The target was a DUF4253 domain-containing protein.

Target sequence: MSREPDPTALYPDVAAHGSLAAALQALAVDQGLSLPLAVTPYDPLRHATITSVVPHRHSSYVTAWNYERRWSLWGSSNNMLMLCGSTQDLRELPQVIRGWAEGASLDEIGRTASFDLLTGRFEVPDNNPADVIASEWQWLLKGAVDANWPQYRALIEAAHAEPKLRKLYPCTSHWALGFAAAPDLPFDTPSFVSIDSPQDSGHYTIREWWNGPALHEVTTAAEAIAIAADRIPVDLL

Starting minibinder sequence: MEKKIYVDADIRGDRLPRYALSSDKEFTDDELKKIFKTLDKIEELFGIYKEDPSFTKNILIKKIEELGAKVVNF

This is the structural model for those sequences.
Amino acid sequence: MSREPDPTALYPDVAAHGSLAAALQALAVDQGLSLPLAVTPYDPLRHATITSVVPHRHSSYVTAWNYERRWSLWGSSNNMLMLCGSTQDLRELPQVIRGWAEGASLDEIGRTASFDLLTGRFEVPDNNPADVIASEWQWLLKGAVDANWPQYRALIEAAHAEPKLRKLYPCTSHWALGFAAAPDLPFDTPSFVSIDSPQDSGHYTIREWWNGPALHEVTTAAEAIAIAADRIPVDLL
Amino acid sequence: MEKKIYVDADIRGDRLPRYALSSDKEFTDDELKKIFKTLDKIEELFGIYKEDPSFTKNILIKKIEELGAKVVNF
Repeated sequence: MSREPDPTALYPDVAAHGSLAAALQALAVDQGLSLPLAVTPYDPLRHATITSVVPHRHSSYVTAWNYERRWSLWGSSNNMLMLCGSTQDLRELPQVIRGWAEGASLDEIGRTASFDLLTGRFEVPDNNPADVIASEWQWLLKGAVDANWPQYRALIEAAHAEPKLRKLYPCTSHWALGFAAAPDLPFDTPSFVSIDSPQDSGHYTIREWWNGPALHEVTTAAEAIAIAADRIPVDLL
Repeated sequence: MEKKIYVDADIRGDRLPRYALSSDKEFTDDELKKIFKTLDKIEELFGIYKEDPSFTKNILIKKIEELGAKVVNF
């Protein structure tokens, strides 16, 4: 099969409606729903925008994949991703879209979705930094359970159990755990430590900073977290 | 405020790839156009990774991050 994208071959049903927004609205009407959909000016067969009545909820987006018949959906509250997922069945999206648009709770949206939809953060309308941090920890803890990877889960749980680290904003990249002093720092802000989960080596690797030199290799999450906690800069204590 | 592109790369093969966008403000049409072009390139990288054994997981991650996205665990 050709690797060149062919959206009309993947999505002939959407093309028949003229846009993804129109296709979603037709499916919503069949389900007895009305959706606040907008046609996205760029590539309207592949993208749709959904507004919410909730002031701290940004518009959500549906995006059709180029190389496989599949749609992604995500939604954010302020600067925080609240839900995301994908499905190969467009009929599964209208109820989730309505929930986001009309202000249903994240728990209700997650329970009623008929496809794999990741939730786990709680909304923080006032952007209070302590609550944003707590919300991010909740997300990481849920994600650690869902990953079905005992050593990663042990790392996240041990980090959260440590009071000195629990008050910092946790960050992950490629199964490594690091920390930031505040939630709104730039992407490239250094972490004072990072911890790689065991891959082939069987060890946690503690690094001097995000992707920095290895300092220690240890066999347990508790050991890794004890080392990380000892490295917390005095001004973050 | 910095716009964020999050990619769940399904590096371990136990979840399907997901894409997510986050921002402190609504995206403009110009920003969305650039972001969606970036997502198309990321999806193409997943296609290569899926089909070519010499295109390793580390190469996939590096190329996604070179596009300005962050590979995360969802």

All structures and binding effects described here were predicted by computation, and none should be taken as an experimental result.

## Design 1: E44Q

The E44Q substitution was about neutral with respect to predicted affinity. Glutamate 44, in the binder's first helix, rested against the target's Y67, and glutamine did the same. That contact apparently had no need for a negative charge. The starting design remained the parent.

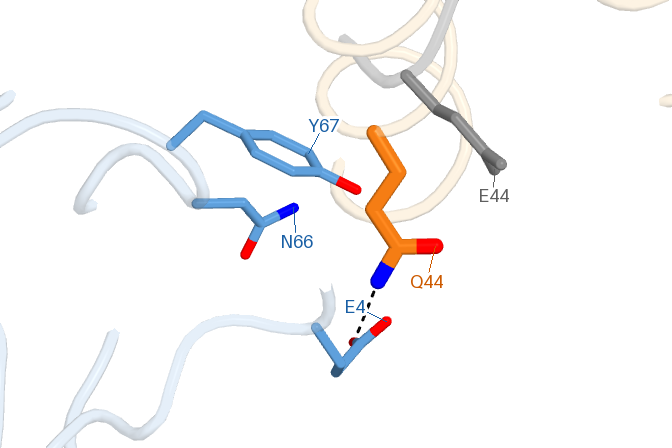
E44Q beside target E4, N66 and Y67, with the old side chain gray, the new one orange and target residues blue. These views use one predicted model apiece and draw its polar contacts as dashes; some don't hold up in repeat predictions, and the text doesn't count them.

## Design 2: E2Q, D40M, I48V

The way I see it, combining E2Q, D40M and I48V was a large loss for predicted binding. In the parent, loop residue E2 hydrogen-bonded to the target's F187 backbone, while helix residue I48 only grazed target R3. Binder D40 made a salt bridge with target R46 and a hydrogen bond with N66. Methionine could not replace those polar bonds, making it my main suspect, but the variant could not be placed reliably and no change was isolated.

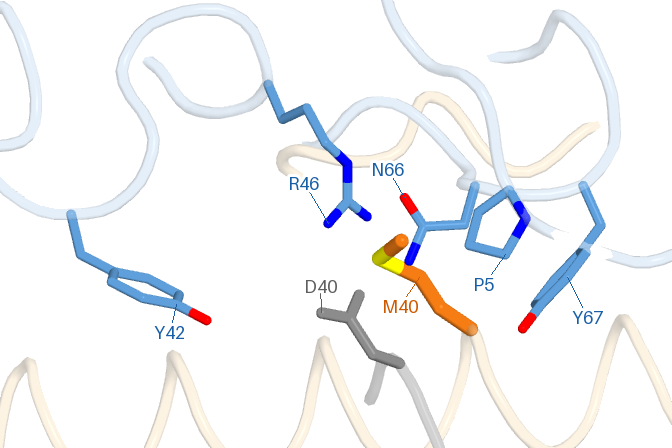
D40M laid onto the parent's pose, near target Y42, R46 and N66.

## Design 3: D24L

D24L was worth a look, because it severely impaired modelled binding. This loop aspartate only brushed the target's H58 and N79, and the leucine variant gave no dependable pose, so the contacts did not explain the loss. Aspartate often stabilizes turns, and it may have shaped the binder's own loop.

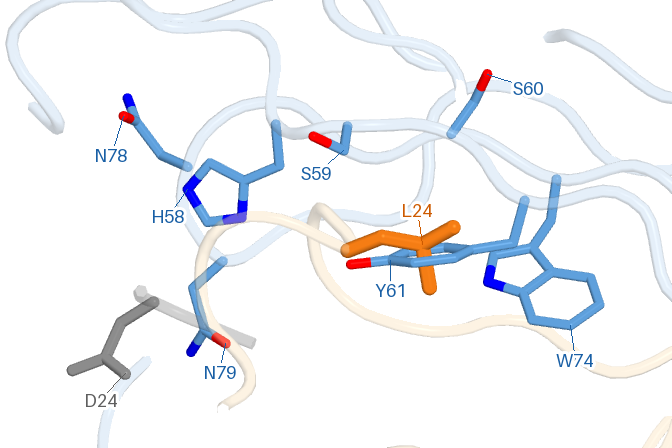
D24L laid onto the parent's pose, near target H58, S59 and N79.

## Design 4: R15T, A20P, K33R

Our model suggested that R15T, A20P and K33R together hindered recognition of the target. In the parent's second strand, R15 skimmed target L118 and D146, and A20 sat against target L81. Helix residue K33 lay on target Y42. The new contacts were uncertain. Proline, lacking a backbone amide hydrogen, could have disrupted the strand, though it was never tested alone.

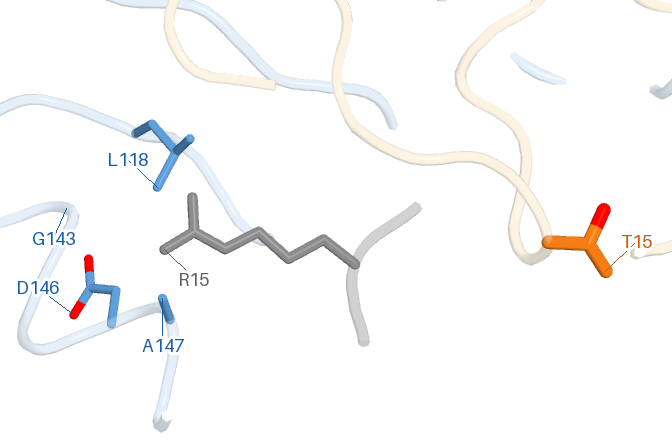
R15T laid onto the parent's pose, near target L118 and D146.

## Design 5: K33E

With K33E, binding to the target rose, per the model. Both lysine and glutamate at this helix position leaned on the target's Y42, and elsewhere binder N73 gained a hydrogen bond to target T172. The reversed charge may have suited the surroundings better, but the local contact offered no clear reason. This design became the parent.

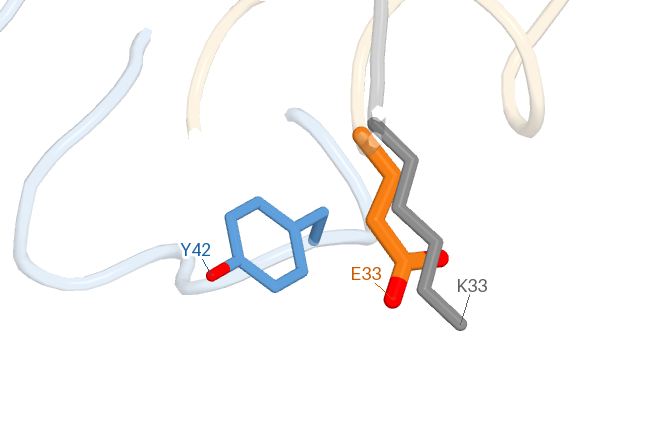
K33E beside target Y42.

## Design 6: F74D

The F74D substitution left predicted affinity essentially unchanged. The binder's terminal phenylalanine had hydrogen-bonded through its backbone to target W175, whereas aspartate touched and hydrogen-bonded to target H174. Elsewhere, binder F27 gained contact with target Y61, while binder I61 lost target H174. The exchanges seemed to balance, and the change was not kept.

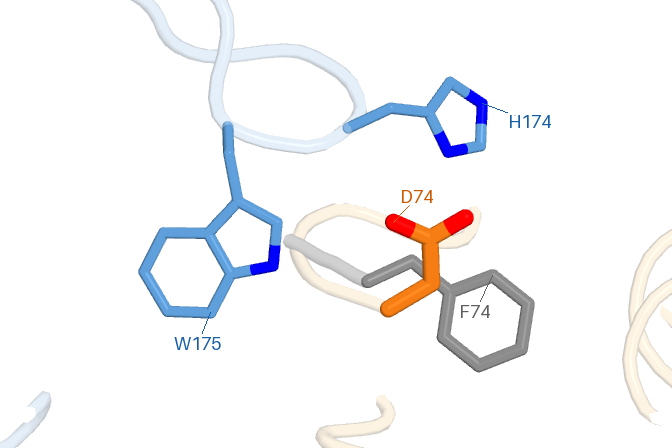
F74D beside target H174 and W175.

## Design 7: E2D

As I read the prediction, E2D was a non-event for binding. In this parent, the loop glutamate had no consistent partner, and the shorter aspartate only just reached target L185. Swapping one acid for another so peripherally probably altered little, and the parent stayed.

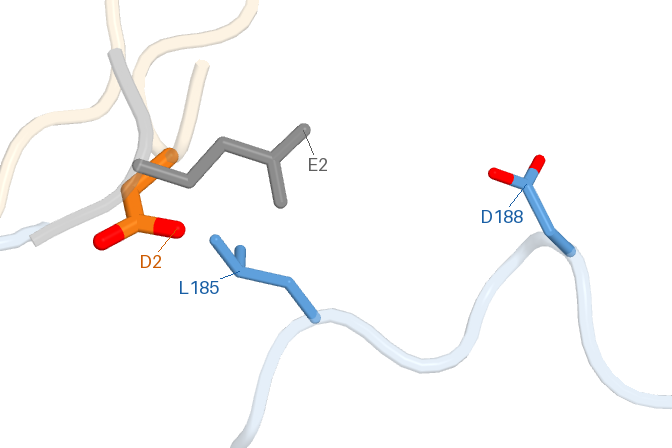
E2D near target L185 and D188.

## Design 8: D8F, R18M, G47H

The combination of D8F, R18M and G47H deserved a look, because it greatly improved predicted binding. Two previously idle binder positions found partners: F8, in the first strand, met target P186, and H47, in the first helix, met target S2 and Y67. In the second strand, R18 had lain against target C84 and L118, whereas methionine only grazed target W74 and C84.

The pose shifted. Binder Y19 settled onto target W74 and L81, and binder A20 traded its contact with L81 for a backbone hydrogen bond to W74. The added rings and reseated strand plausibly helped, but no single change could take the credit. All three were carried forward.

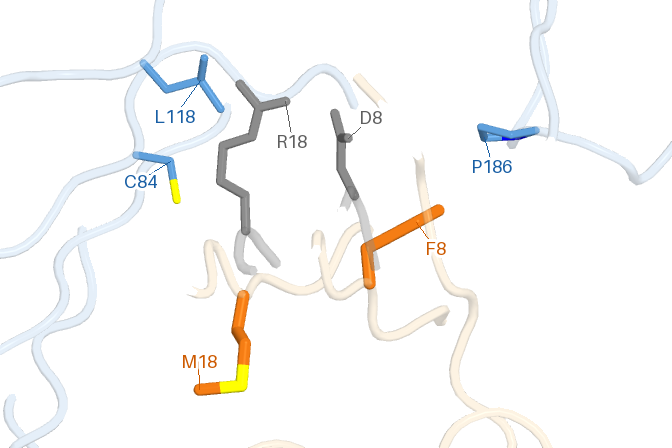
R18M and D8F with target C84, L118 and P186.

## Design 9: K4H, E33F, F36N

Our model suggested that K4H, E33F and F36N together strongly hindered recognition. Binder loop position 4 made fuller contact with target L185, and helix position 33 stayed on target Y42. Binder F36 had touched target Y42, H47 and W74, but asparagine no longer reached W74. The pose moved, and the binder's A20 backbone bond disappeared. Putting a small polar group among aromatic rings seemed the likeliest cost, though it was not isolated.

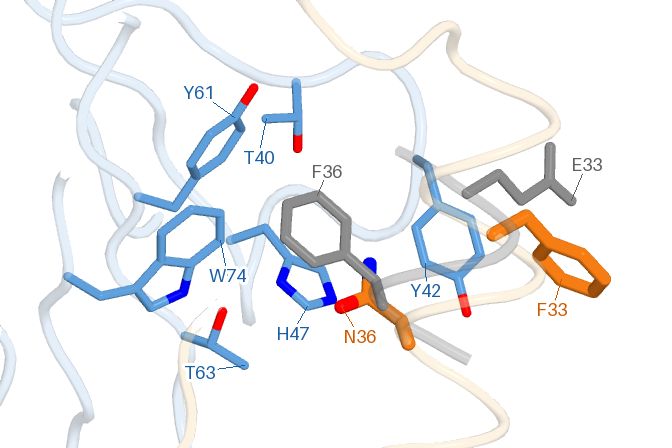
F36N and E33F among target Y42, H47, Y61 and W74.

## Design 10: Y19V

When Y19V was tried, modelled binding dropped. The strand tyrosine had spanned target W74 and L81, while valine reached only L81. Binder A20 also lost its backbone bond to W74, and binder L21 came off L81. I would infer that the large ring helped hold this strand in place.

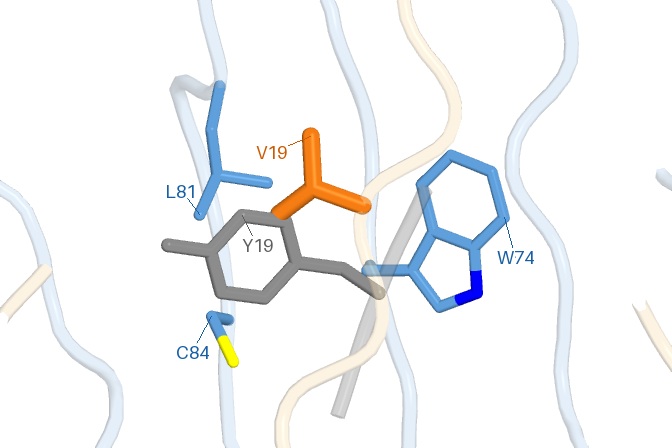
Y19V beside target W74, L81 and C84.

## Design 11: Y19I

The Y19I substitution sharply reduced predicted affinity. Isoleucine merely brushed target W74, and the binder again lost the A20 backbone bond, along with L21's contacts to target N79 and L81. Isoleucine is larger than valine yet fared worse, suggesting that tyrosine's flat shape mattered more than hydrophobic bulk. The parent kept its tyrosine.

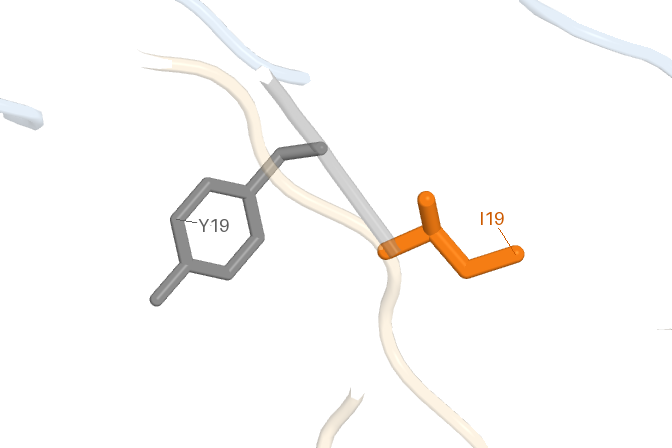
Y19I, with the parent binder laid onto the new pose.

## Design 12: A20W, L21T, S23L

To my eye, the set of A20W, L21T and S23L was a heavy loss for computed binding. Binder position 20 gave up its backbone bond to target W74, and the tryptophan lay instead along target D184 through F187. Binder L21 had touched target N79, L81 and L185, whereas threonine made only a backbone bond to N79. Binder loop position 23 lost its own backbone bond to that residue. The pose shifted, and the new contacts apparently could not compensate for the unseated strand.

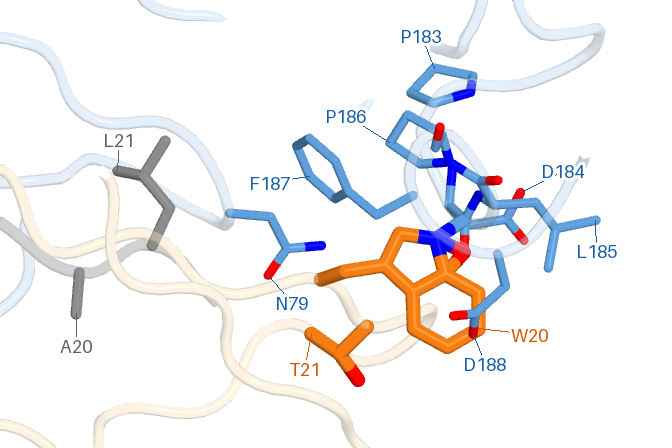
A20W and L21T near target N79, L185 and F187, with the parent binder laid onto the new pose.

## Design 13: P17F

P17F merited attention, because it improved predicted binding. Proline in the binder's second strand had touched only target L118. Phenylalanine kept that contact and extended across target C84, G85 and D116. Nearby, binder M18 gained target W65, and binder Y19 gained C84. The ring probably covered surface that proline had left open, and this design became the parent.

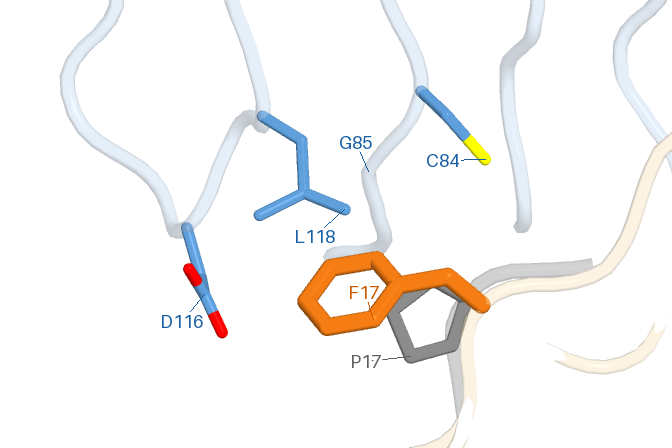
P17F beside target C84, G85, D116 and L118.

## Design 14: F8L, S22V, E33V

The model indicated that F8L, S22V and E33V together badly hindered recognition. In the parent, F8 rested on target L185, S22 lightly touched target N79 and L185, and E33 lay against target Y42. The variant had no trustworthy placement, so I could not tell whether the lost ring or either new valine was responsible.

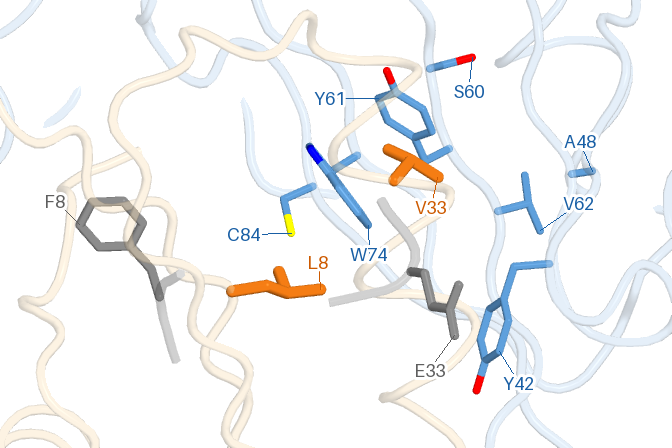
E33V and F8L laid onto the parent's pose, with target Y42, Y61, W74 and C84.

## Design 15: E43A

With E43A, binding held steady, per the model. The helix glutamate had contacted target W65, N66 and Y67, hydrogen-bonding to the backbone of the latter two. Alanine retained only W65, while binder I35 and F36 gained target W74 and Y61, respectively. Perhaps that packing compensated, or the hydrogen bonds offered little over bonds to water. The change was not kept.

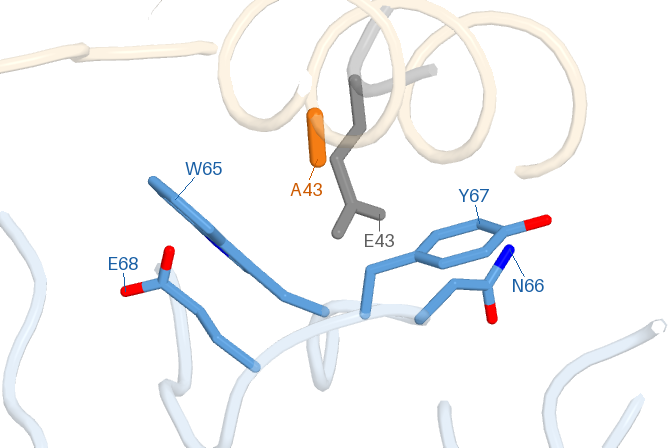
E43A beside target W65, N66 and Y67.

## Design 16: R12N, S22V, E44W

The R12N, S22V and E44W substitutions together greatly reduced predicted affinity. In the parent, strand residue R12 leaned on target L118, S22 skimmed target N79 and L185, and helix residue E44 met target Y67. No reliable pose showed what replaced those contacts. S22V had now appeared in two large losses, which made it suspect without establishing it as the cause.

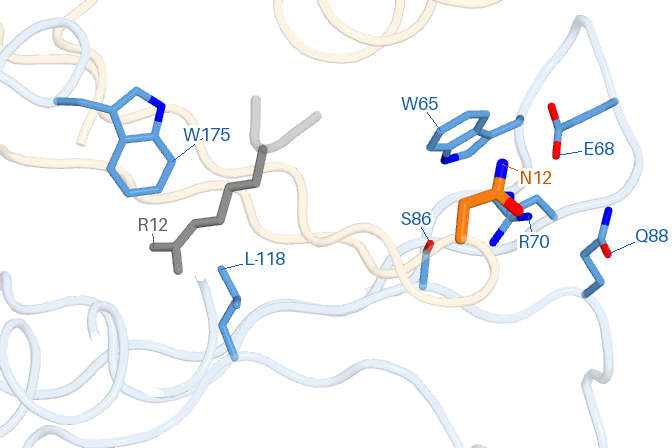
R12N laid onto the parent's pose, with target W65, R70, L118 and W175.

## Design 17: R15D

The way I see it, R15D made no real difference to predicted binding. The strand arginine had formed a salt bridge with target D116. Aspartate put a like charge there instead, and binder F17 lost its contact with D116. Screening by water may have softened the reversal, although the contacts alone did not explain the tolerance. The parent was retained.

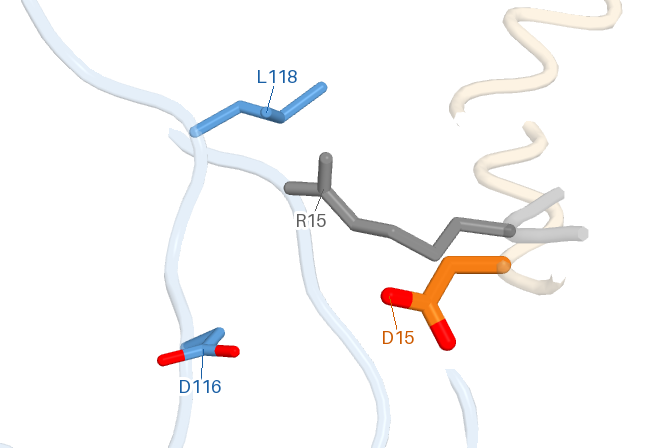
R15D near target D116 and L118.

## The resulting binder

Design 13 was the best overall. It carried K33E, D8F, R18M, G47H and P17F, and was predicted to bind far better than the start, with a confidently modelled interface.

Final sequence: MEKKIYVFADIRGDRLFMYALSSDKEFTDDELEKIFKTLDKIEELFHIYKEDPSFTKNILIKKIEELGAKVVNF

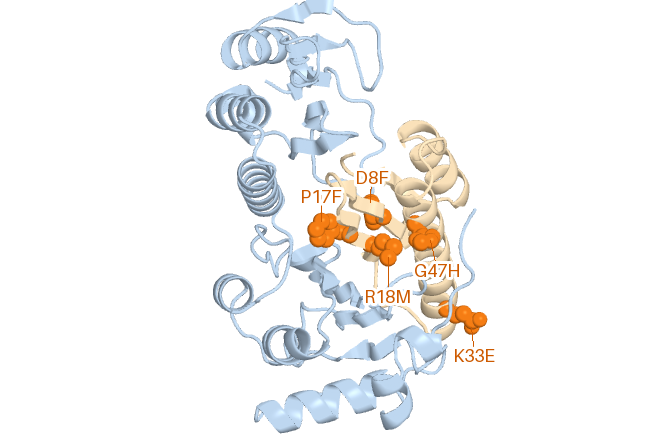
The final complex, with the target pale blue, the binder pale orange and side chains that differ from the start as orange spheres.

The predictions favored a largely hydrophobic binder strand laid along target W74, L81, C84 and L118. The clearest preferences were for aromatic rings, phenylalanine at binder position 17 and tyrosine at 19. Beside them, the best design kept a small A20, its backbone bonded to target W74, and a nonpolar L21. Binder F8, M18 and H47 were supported only as a group.

On the binder's first helix, glutamate was preferred over lysine at 33. Combined changes argued more tentatively for an aromatic F36 among the target's rings and an acidic D40 facing target R46. Binder positions 2, 15, 43, 44 and 74 each tolerated the single change tried there.

The predictions disfavored valine or isoleucine at binder position 19 and leucine at 24. With less certainty, they also warned against proline or tryptophan at 20, valine at 22 and a small polar side chain at 36.